Student: The target is the YubB ferredoxin-like domain-containing protein from Sphingobacterium.
Target sequence: MELDSLYISIKIEKSRLNEYFSSKPISPNKDDNWSQWWESRQMYSKTTLEIIPSYSQARIREVFDNLLKDQFYGAKEYYDEEKQPWTFAVLNFSENYLEILPMLALLKQLERFVLEGYALIFDWMWGGDTVMAYVDFTAGSVLLETVTESYAVELKRFEEANQGLQTLAEELGAG
Starting binder: GLEEQLKELLDLVKERGASPKEIRAVENIIETLRASGDPNDPLVRYKIRFFYGWQRRKHPEEKEIIDLLEEIIN

Folding the sequences together gives this model.
Amino acid sequence: MELDSLYISIKIEKSRLNEYFSSKPISPNKDDNWSQWWESRQMYSKTTLEIIPSYSQARIREVFDNLLKDQFYGAKEYYDEEKQPWTFAVLNFSENYLEILPMLALLKQLERFVLEGYALIFDWMWGGDTVMAYVDFTAGSVLLETVTESYAVELKRFEEANQGLQTLAEELGAG
Amino acid sequence: GLEEQLKELLDLVKERGASPKEIRAVENIIETLRASGDPNDPLVRYKIRFFYGWQRRKHPEEKEIIDLLEEIIN
């Protein structure tokens, strides 16, 4: 099991977030961003990305609820009513790209809701040097970045993700 | 103490052919312990419990590794 952590930090109005959560997960069409991102991944035996898988749950909310319910994931969700960031952290998110792809598809669906932010999937617990996915959100756009190393992530975002995951791990270790 | 037990764990997982990521995980736990200096540090304890769960799920047949982790967790 290769253990990647997930950290999401996006600015989004609460009503828009609720609308997103009520949406059904969908399998997006593969575009140039998906193709360029997939090509940039470092894999032992690289396969062609033909179909982007999606979660089978009826609503996106259910996907995040399932992560919160299973203690193995070490997940925590927070929404700041004043500044409008939604944060979602998972200490033990994925074993491989097959588990990462449906989450990236889900994050792509934020395109029409989110104002700005990022998501980061990386090996935080075990060194934090390798980036499996880095997602950049701007109004009307969700971009899968092709970086593979943590130093290529914007410093302020990387520091926030590290601090958030560390705080969560310390809370769970204390209890 | 705990660092010596973690070094025993590291040797054992290497002997049993653990993946590079599993080996690096144990090394990271040792490094975390050395940086904290406290065997009861919450981050150290969380990482050990997590590695135990990982071994239980992926390698339930590795009784020696699992038994050592159970001893360490106490």
The structures and the effects on binding discussed here are all computed from models, and none has been tested by experiment.

Student: The first round makes a single substitution, P42D, in the binder's helix 3. What happens?

Tutor: The variant is less likely to bind, by the model, so the parent stays as it is. In the parent, the binder's Pro42 rests against the target's Glu170, Gly173 and Ala174. The model can't place Asp42 reliably, so its new contacts are unknown. A likely reason is charge: an acid here would sit near the target's Glu170, also an acid.

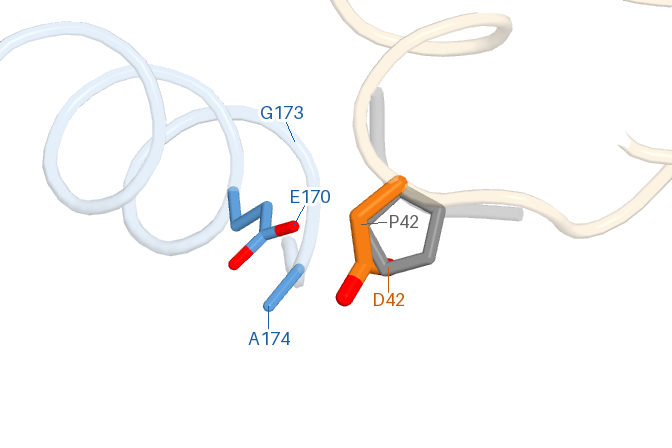
Close-up of P42D, with the old side chain gray, the new one orange and the target's Glu170, Gly173 and Ala174 blue. Only one of the repeated predictions is pictured each time, with dashes for its possible hydrogen bonds; only those that persist from model to model count as bonds in the text.

Student: Next, from the same parent, comes L43W + R49K, also in helix 3. How does the pair fare?

Tutor: By the model it is less likely to bind, and the parent is kept. Leu43 only grazes the target's Trp124, Ala169 and Glu170, while Arg49 lightly touches Leu172 and Gly173. Neither replacement settles into a dependable position. Perhaps the much larger Trp is hard to fit, but the two changes came together and can't be separated.

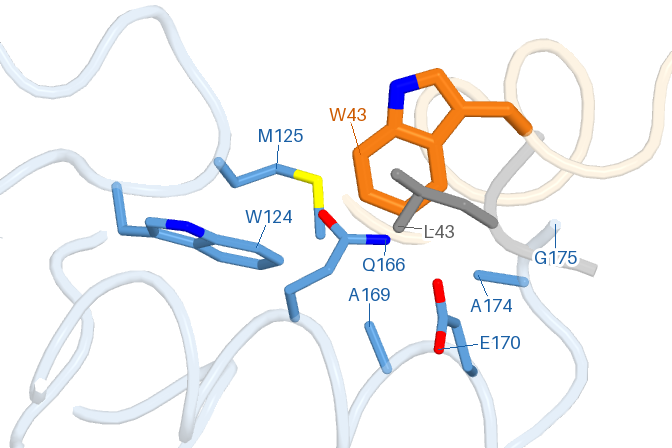
Close-up of L43W near the target's Trp124, Met125, Gln166, Ala169, Glu170, Ala174 and Gly175.

Student: Now A25L + Y46N, one substitution in helix 2 and one in helix 3. What does the model say?

Tutor: Less likely to bind, so neither is carried forward. Ala25 packs against the target's Trp126, and Tyr46 lies among Leu91, Met125, Ala169 and Leu172. The variant's own pose is uncertain. Asn is smaller and more polar than Tyr, which probably suits that mostly greasy pocket less well, though A25L may share the blame.

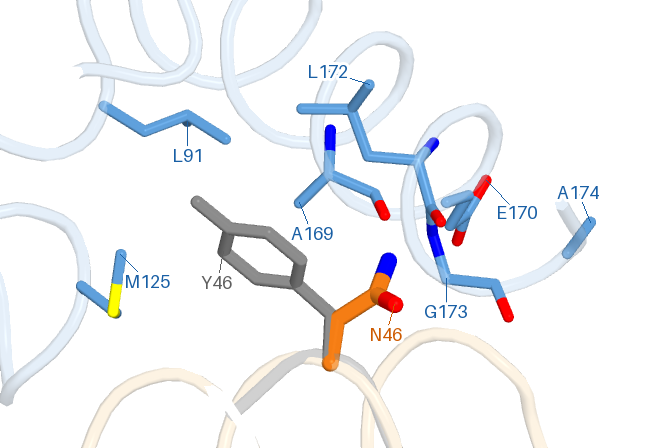
Close-up of Y46N, laid onto the earlier design's pose, with the target's Leu91, Met125, Ala169, Glu170, Leu172, Gly173 and Ala174.

Student: The same Tyr changes again in Y46F + F50R. Does this round go differently?

Tutor: No, this variant too is less likely to bind, by the model, and the parent stands. Phe46 would keep the ring and lose only the hydroxyl. Phe50 packs against the target's Leu3, Asn92, Met125 and Trp126, and Arg would bring a charge into that largely hydrophobic spot, a plausible source of trouble. With no trustworthy pose for either new side chain, the split between them stays open.

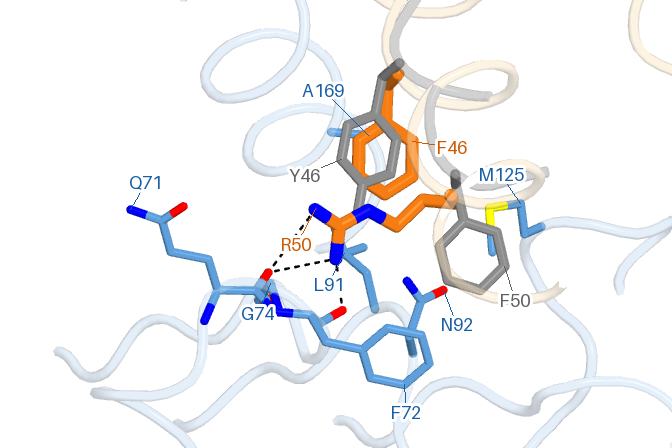
Close-up of Y46F + F50R, with the target's Gln71, Phe72, Gly74, Leu91, Asn92, Met125 and Ala169.

Student: Position 50 is then changed alone, to a neutral polar residue: F50Q. What is the result?

Tutor: It is about as likely to bind as the parent, by the model, and isn't adopted. Gln50 gives up the packing on the target's Leu3 and Trp126 but still packs on Met125 and gains a hydrogen bond to Asn92. That polar contact may roughly repay the lost hydrophobic ones.

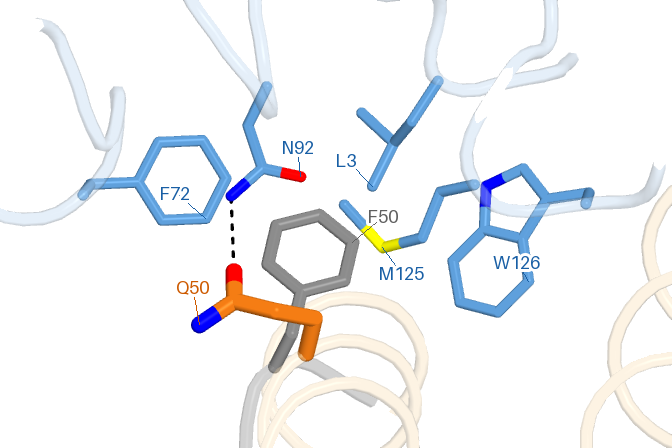
Close-up of F50Q, with the target's Leu3, Phe72, Asn92, Met125 and Trp126.

Student: Further along helix 3, K58R swaps one positive side chain for another. Where does that leave the design?

Tutor: Essentially level with the parent in predicted binding, so the parent is unchanged. Lys58 forms a salt bridge with the target's Glu95, and Arg58 forms one too. Keeping the charge probably explains why so little shifts.

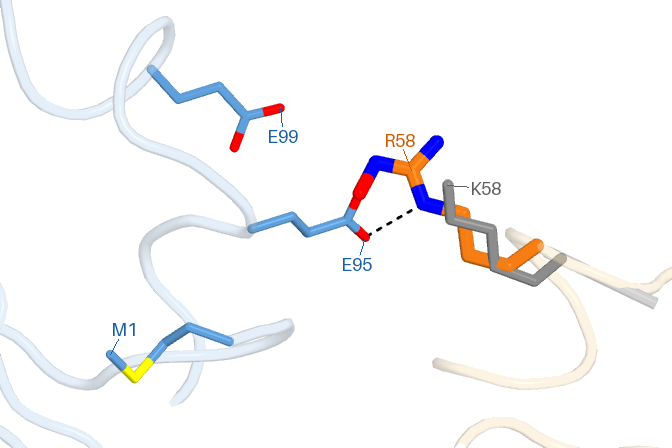
Close-up of K58R, with the target's Met1, Glu95 and Glu99.

Student: K21L + P42L puts Leu at one site in helix 2 and one in helix 3. What is the outcome?

Tutor: The model finds it about as likely to bind as the parent, which stays. Lys21 had a salt bridge with the target's Glu2, which Leu can't make. Leu42 replaces Pro beside Glu170, Gly173 and Ala174. It is at least uncharged, unlike the Asp tried there, which may be why it is tolerated. The new side chains aren't confidently placed, so the contacts can't confirm this.

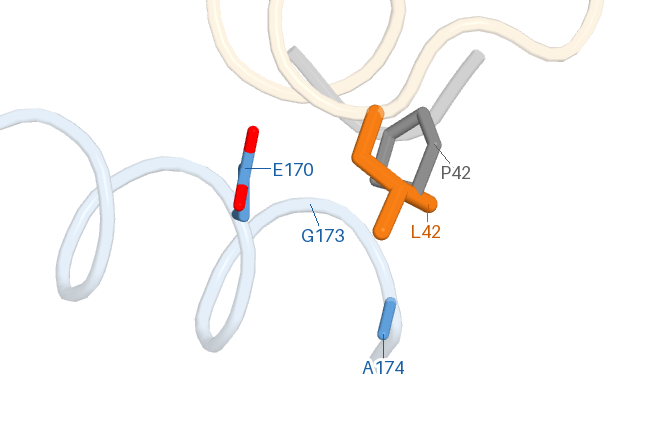
Close-up of P42L, with the target's Glu170, Gly173 and Ala174.

Student: What about K21D + Y46R, again with one substitution in each of those helices?

Tutor: This one is less likely to bind, by the model, and is dropped. Asp21 would put a negative charge where Lys21 paired with the target's Glu2, and Arg46 would put a positive one among Leu91, Met125, Ala169 and Leu172. Both look unfavorable on charge grounds, but the pose is unreliable and the round can't rank them.

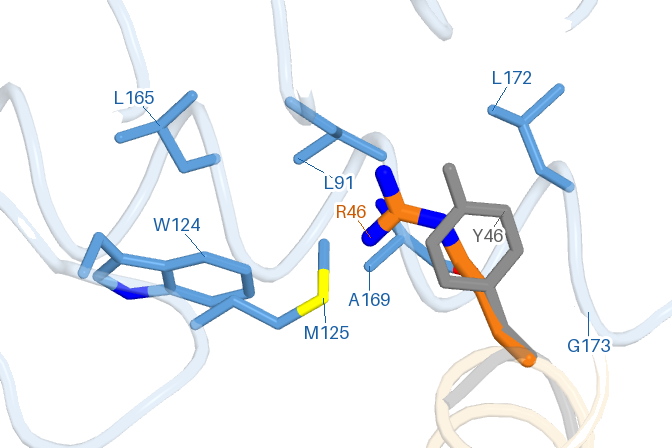
Close-up of Y46R, laid onto the earlier design's pose, with the target's Leu91, Trp124, Met125, Leu165, Ala169, Leu172 and Gly173.

Student: Then P20E + K58E adds two acids, one in helix 2 and one in helix 3. How does it compare?

Tutor: It is much more likely to bind, by the model, and both substitutions enter the new parent. The local contacts don't explain why. Glu20 touches nothing steadily, just like Pro20, and Glu58 loses the salt bridge with the target's Glu95. Elsewhere, the binder's Lys21 now pairs with Asp123 and hydrogen-bonds to Thr130, and Arg24 pairs with Asp129. Those new contacts may help, but some packing by Lys47, Phe50 and Arg57 disappears, and neither substitution can claim the gain.

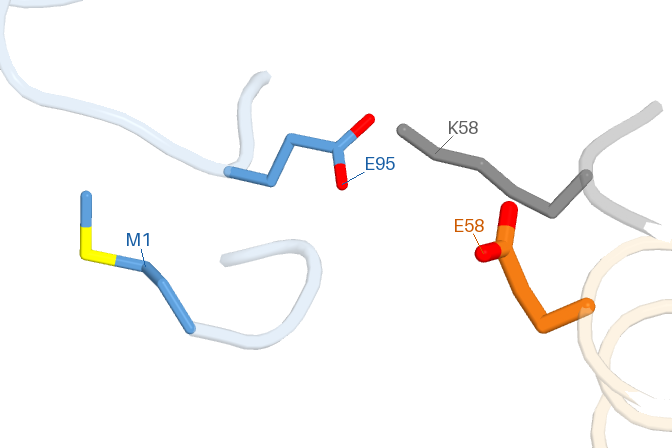
Close-up of K58E, with the target's Met1 and Glu95.

Student: On this new parent, A25G trims a small helix 2 side chain even further. What does that do?

Tutor: It makes the design more likely to bind, by the model, so Gly25 is carried forward. Ala25 packed on the target's Trp126, while Gly25 only brushes Met125 and Trp126. In return, the side chains of Asn28 and Arg45 gain hydrogen bonds to the backbone of Met125 and Gly173, and Lys47 packs on Met125. Perhaps the smaller residue allows a closer fit, though Lys21 and Arg57 each lose a polar contact.

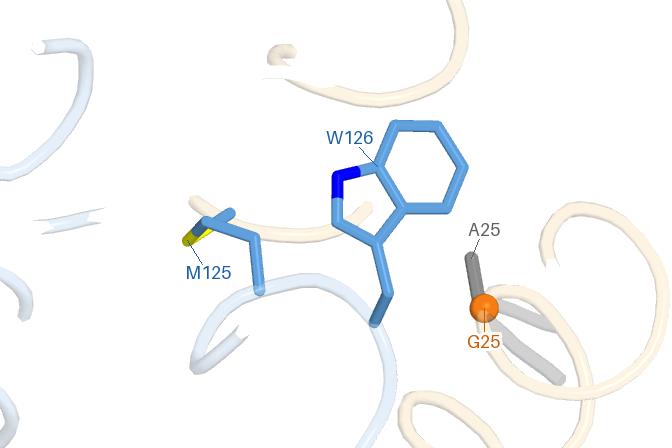
Close-up of A25G, with the target's Met125 and Trp126.

Student: Next is R24Y + R45K, which changes two Arg residues at once. What follows?

Tutor: Predicted binding becomes much less likely, and the parent is kept. Arg24 had a salt bridge with the target's Asp129. Tyr24 packs on Trp126 and Gly127 instead, but a neutral ring can't replace that charge pairing, which may be part of the cost. Lys45 also loses Arg45's hydrogen bond to the backbone of Gly173, and Asn28 loses its own to Met125. The two substitutions can't be told apart.

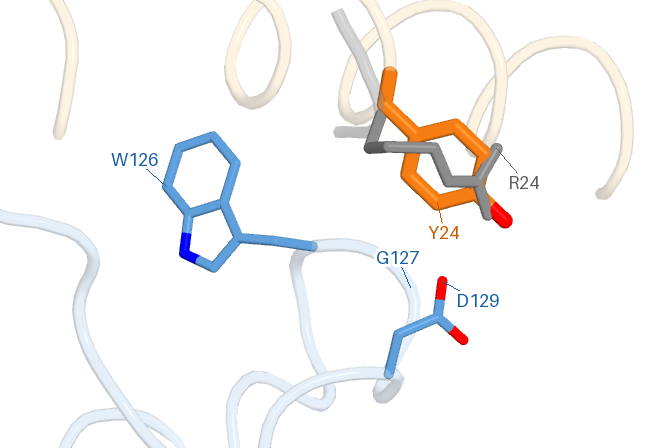
Close-up of R24Y, with the target's Trp126, Gly127 and Asp129.

Student: W54H exchanges a large aromatic residue in helix 3 for a smaller, more polar one. How does it rank?

Tutor: Above the parent: the model makes it more likely to bind, and His54 is carried forward. Like Trp54, it hydrogen-bonds to the backbone of the target's Met1 and packs on Met1 and Trp126, and it adds contact with Glu2. Glu58 also gains a hydrogen bond to Met1's backbone. His probably works because it keeps an aromatic ring and a polar group in less space. The price is Lys21's bridge to Asp123 and Asn28's bond to Met125.

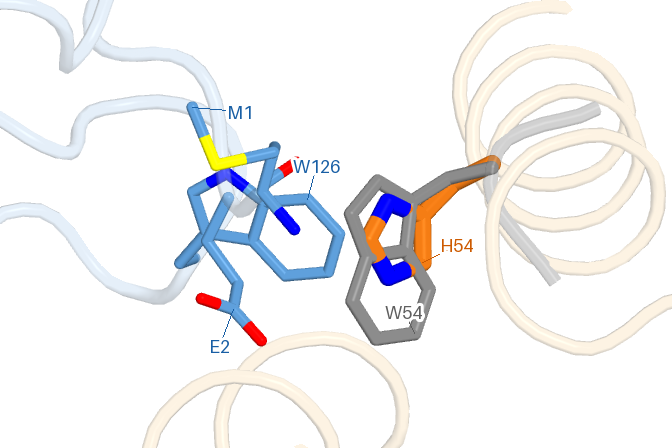
Close-up of W54H, with the target's Met1, Glu2 and Trp126.

Student: E22D shortens an acid in helix 2 while keeping its charge. What does the model make of that?

Tutor: It is less likely to bind, so Glu22 stays. Glu22 lies close to the target's Glu2, a like charge, but also packs on it. Asp22 keeps the awkward charge and loses the packing, plausibly because it is shorter. New hydrogen bonds from Asn28 and Tyr46 don't rescue the prediction.

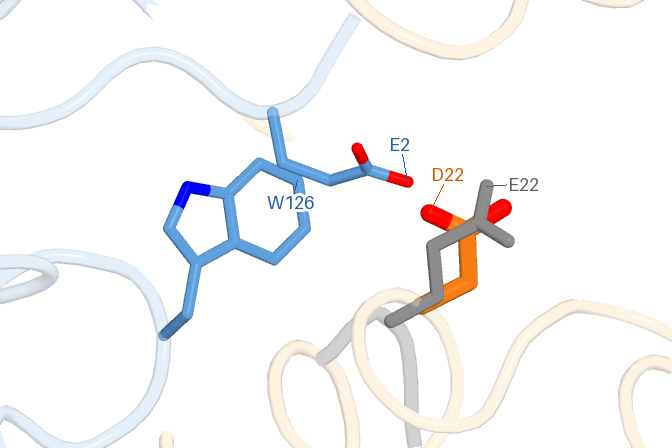
Close-up of E22D, with the target's Glu2 and Trp126.

Student: The same change returns with a partner in E22D + F50Y. And this time?

Tutor: Again less likely to bind than the parent, by the model, and neither is kept. Tyr50 preserves Phe50's packing on the target's Asn92, Met125 and Trp126 and adds a hydrogen bond to Asn92. Since E22D is unfavorable by itself, it may account for the result, leaving the effect of F50Y unknown.

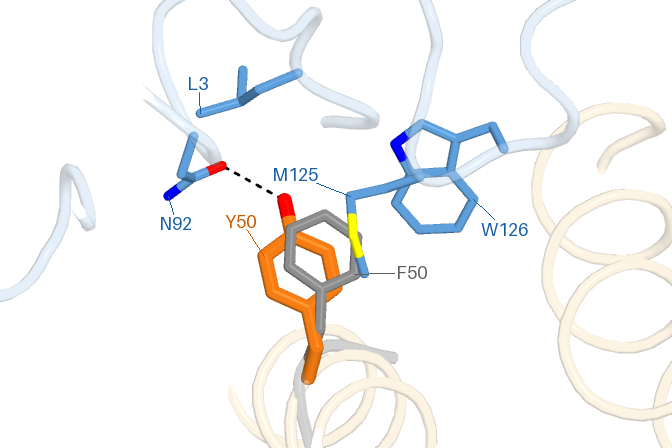
Close-up of F50Y, with the target's Leu3, Asn92, Met125 and Trp126.

Student: K47M + F50M places two Met residues in helix 3. What is the verdict?

Tutor: The pair is more likely to bind, by the model, and both become part of the design. Met47 still packs on the target's Met125 but leaves Trp124. Met50 moves from Asn92 and Trp126 to Leu91 and Trp124, keeping Met125. Flexible, uncharged side chains probably suit this greasy patch. Asn28 also gains hydrogen bonds to the backbone of Trp124 and Met125, while Arg24 loses its bridge to Asp129. Credit can't be divided between the two.

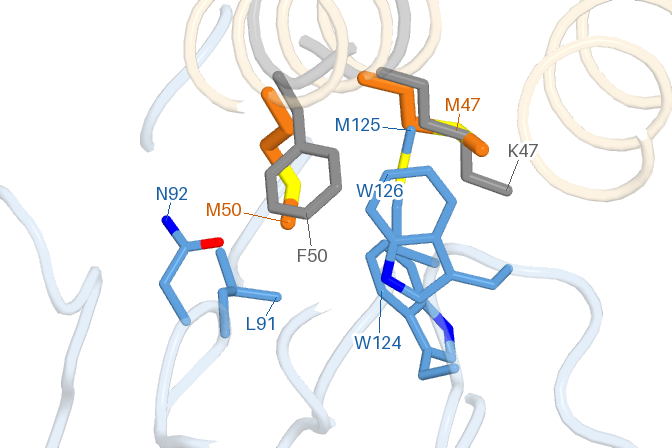
Close-up of K47M + F50M, with the target's Leu91, Asn92, Trp124, Met125 and Trp126.

Student: So which design ends up best?

Tutor: The one from that last round. It carries P20E, A25G, K47M, F50M, W54H and K58E, and is much more likely to bind than the starting design, by the model.
Final binder: GLEEQLKELLDLVKERGASEKEIRGVENIIETLRASGDPNDPLVRYMIRMFYGHQRREHPEEKEIIDLLEEIIN

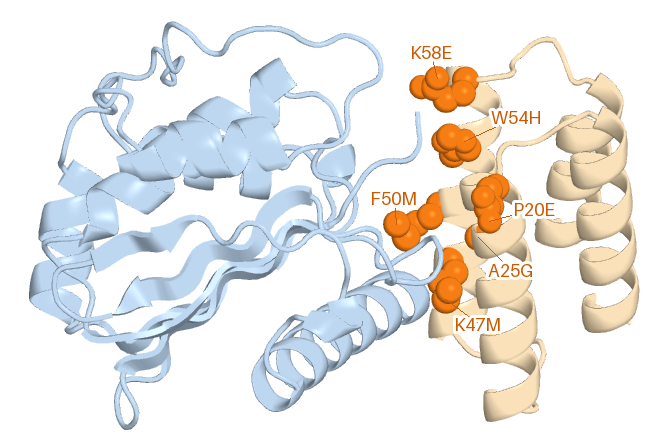
The whole final complex, target pale blue and binder pale orange, with the side chains that differ from the start shown as orange spheres.

Student: What does this target want from a binder, then?

Tutor: The predictions favor a helix 3 with a greasy face. Tyr46 sits among the target's Leu91, Ala169, Leu172 and Gly173, and all three replacements tried there came in less favorable pairs, so keeping Tyr is the safer choice. At position 50, Met does well alongside Met47, Gln is tolerated, and Arg is suspect. Position 42 should avoid Asp; Pro is sound, and Leu seems acceptable. Leu43 and Arg49 are best left alone, though their only test was a joint one.

Near the target's Met1 and Glu2, His54 is favored over Trp. Glu58 belongs to the most improved pair, but its own share is unproven. In helix 2, position 25 favors Gly, and Glu22 is better than the shorter Asp. Lys21 faces the acids Glu2, Asp4 and Asp123, so a positive charge makes sense and Asp looks risky, although losing the charge in K21L + P42L cost little. Asn28 is worth keeping for its hydrogen bonds to the backbone of Trp124 and Met125. Arg24 and Arg45 should not be replaced together by Tyr and Lys, but which one matters more is unresolved.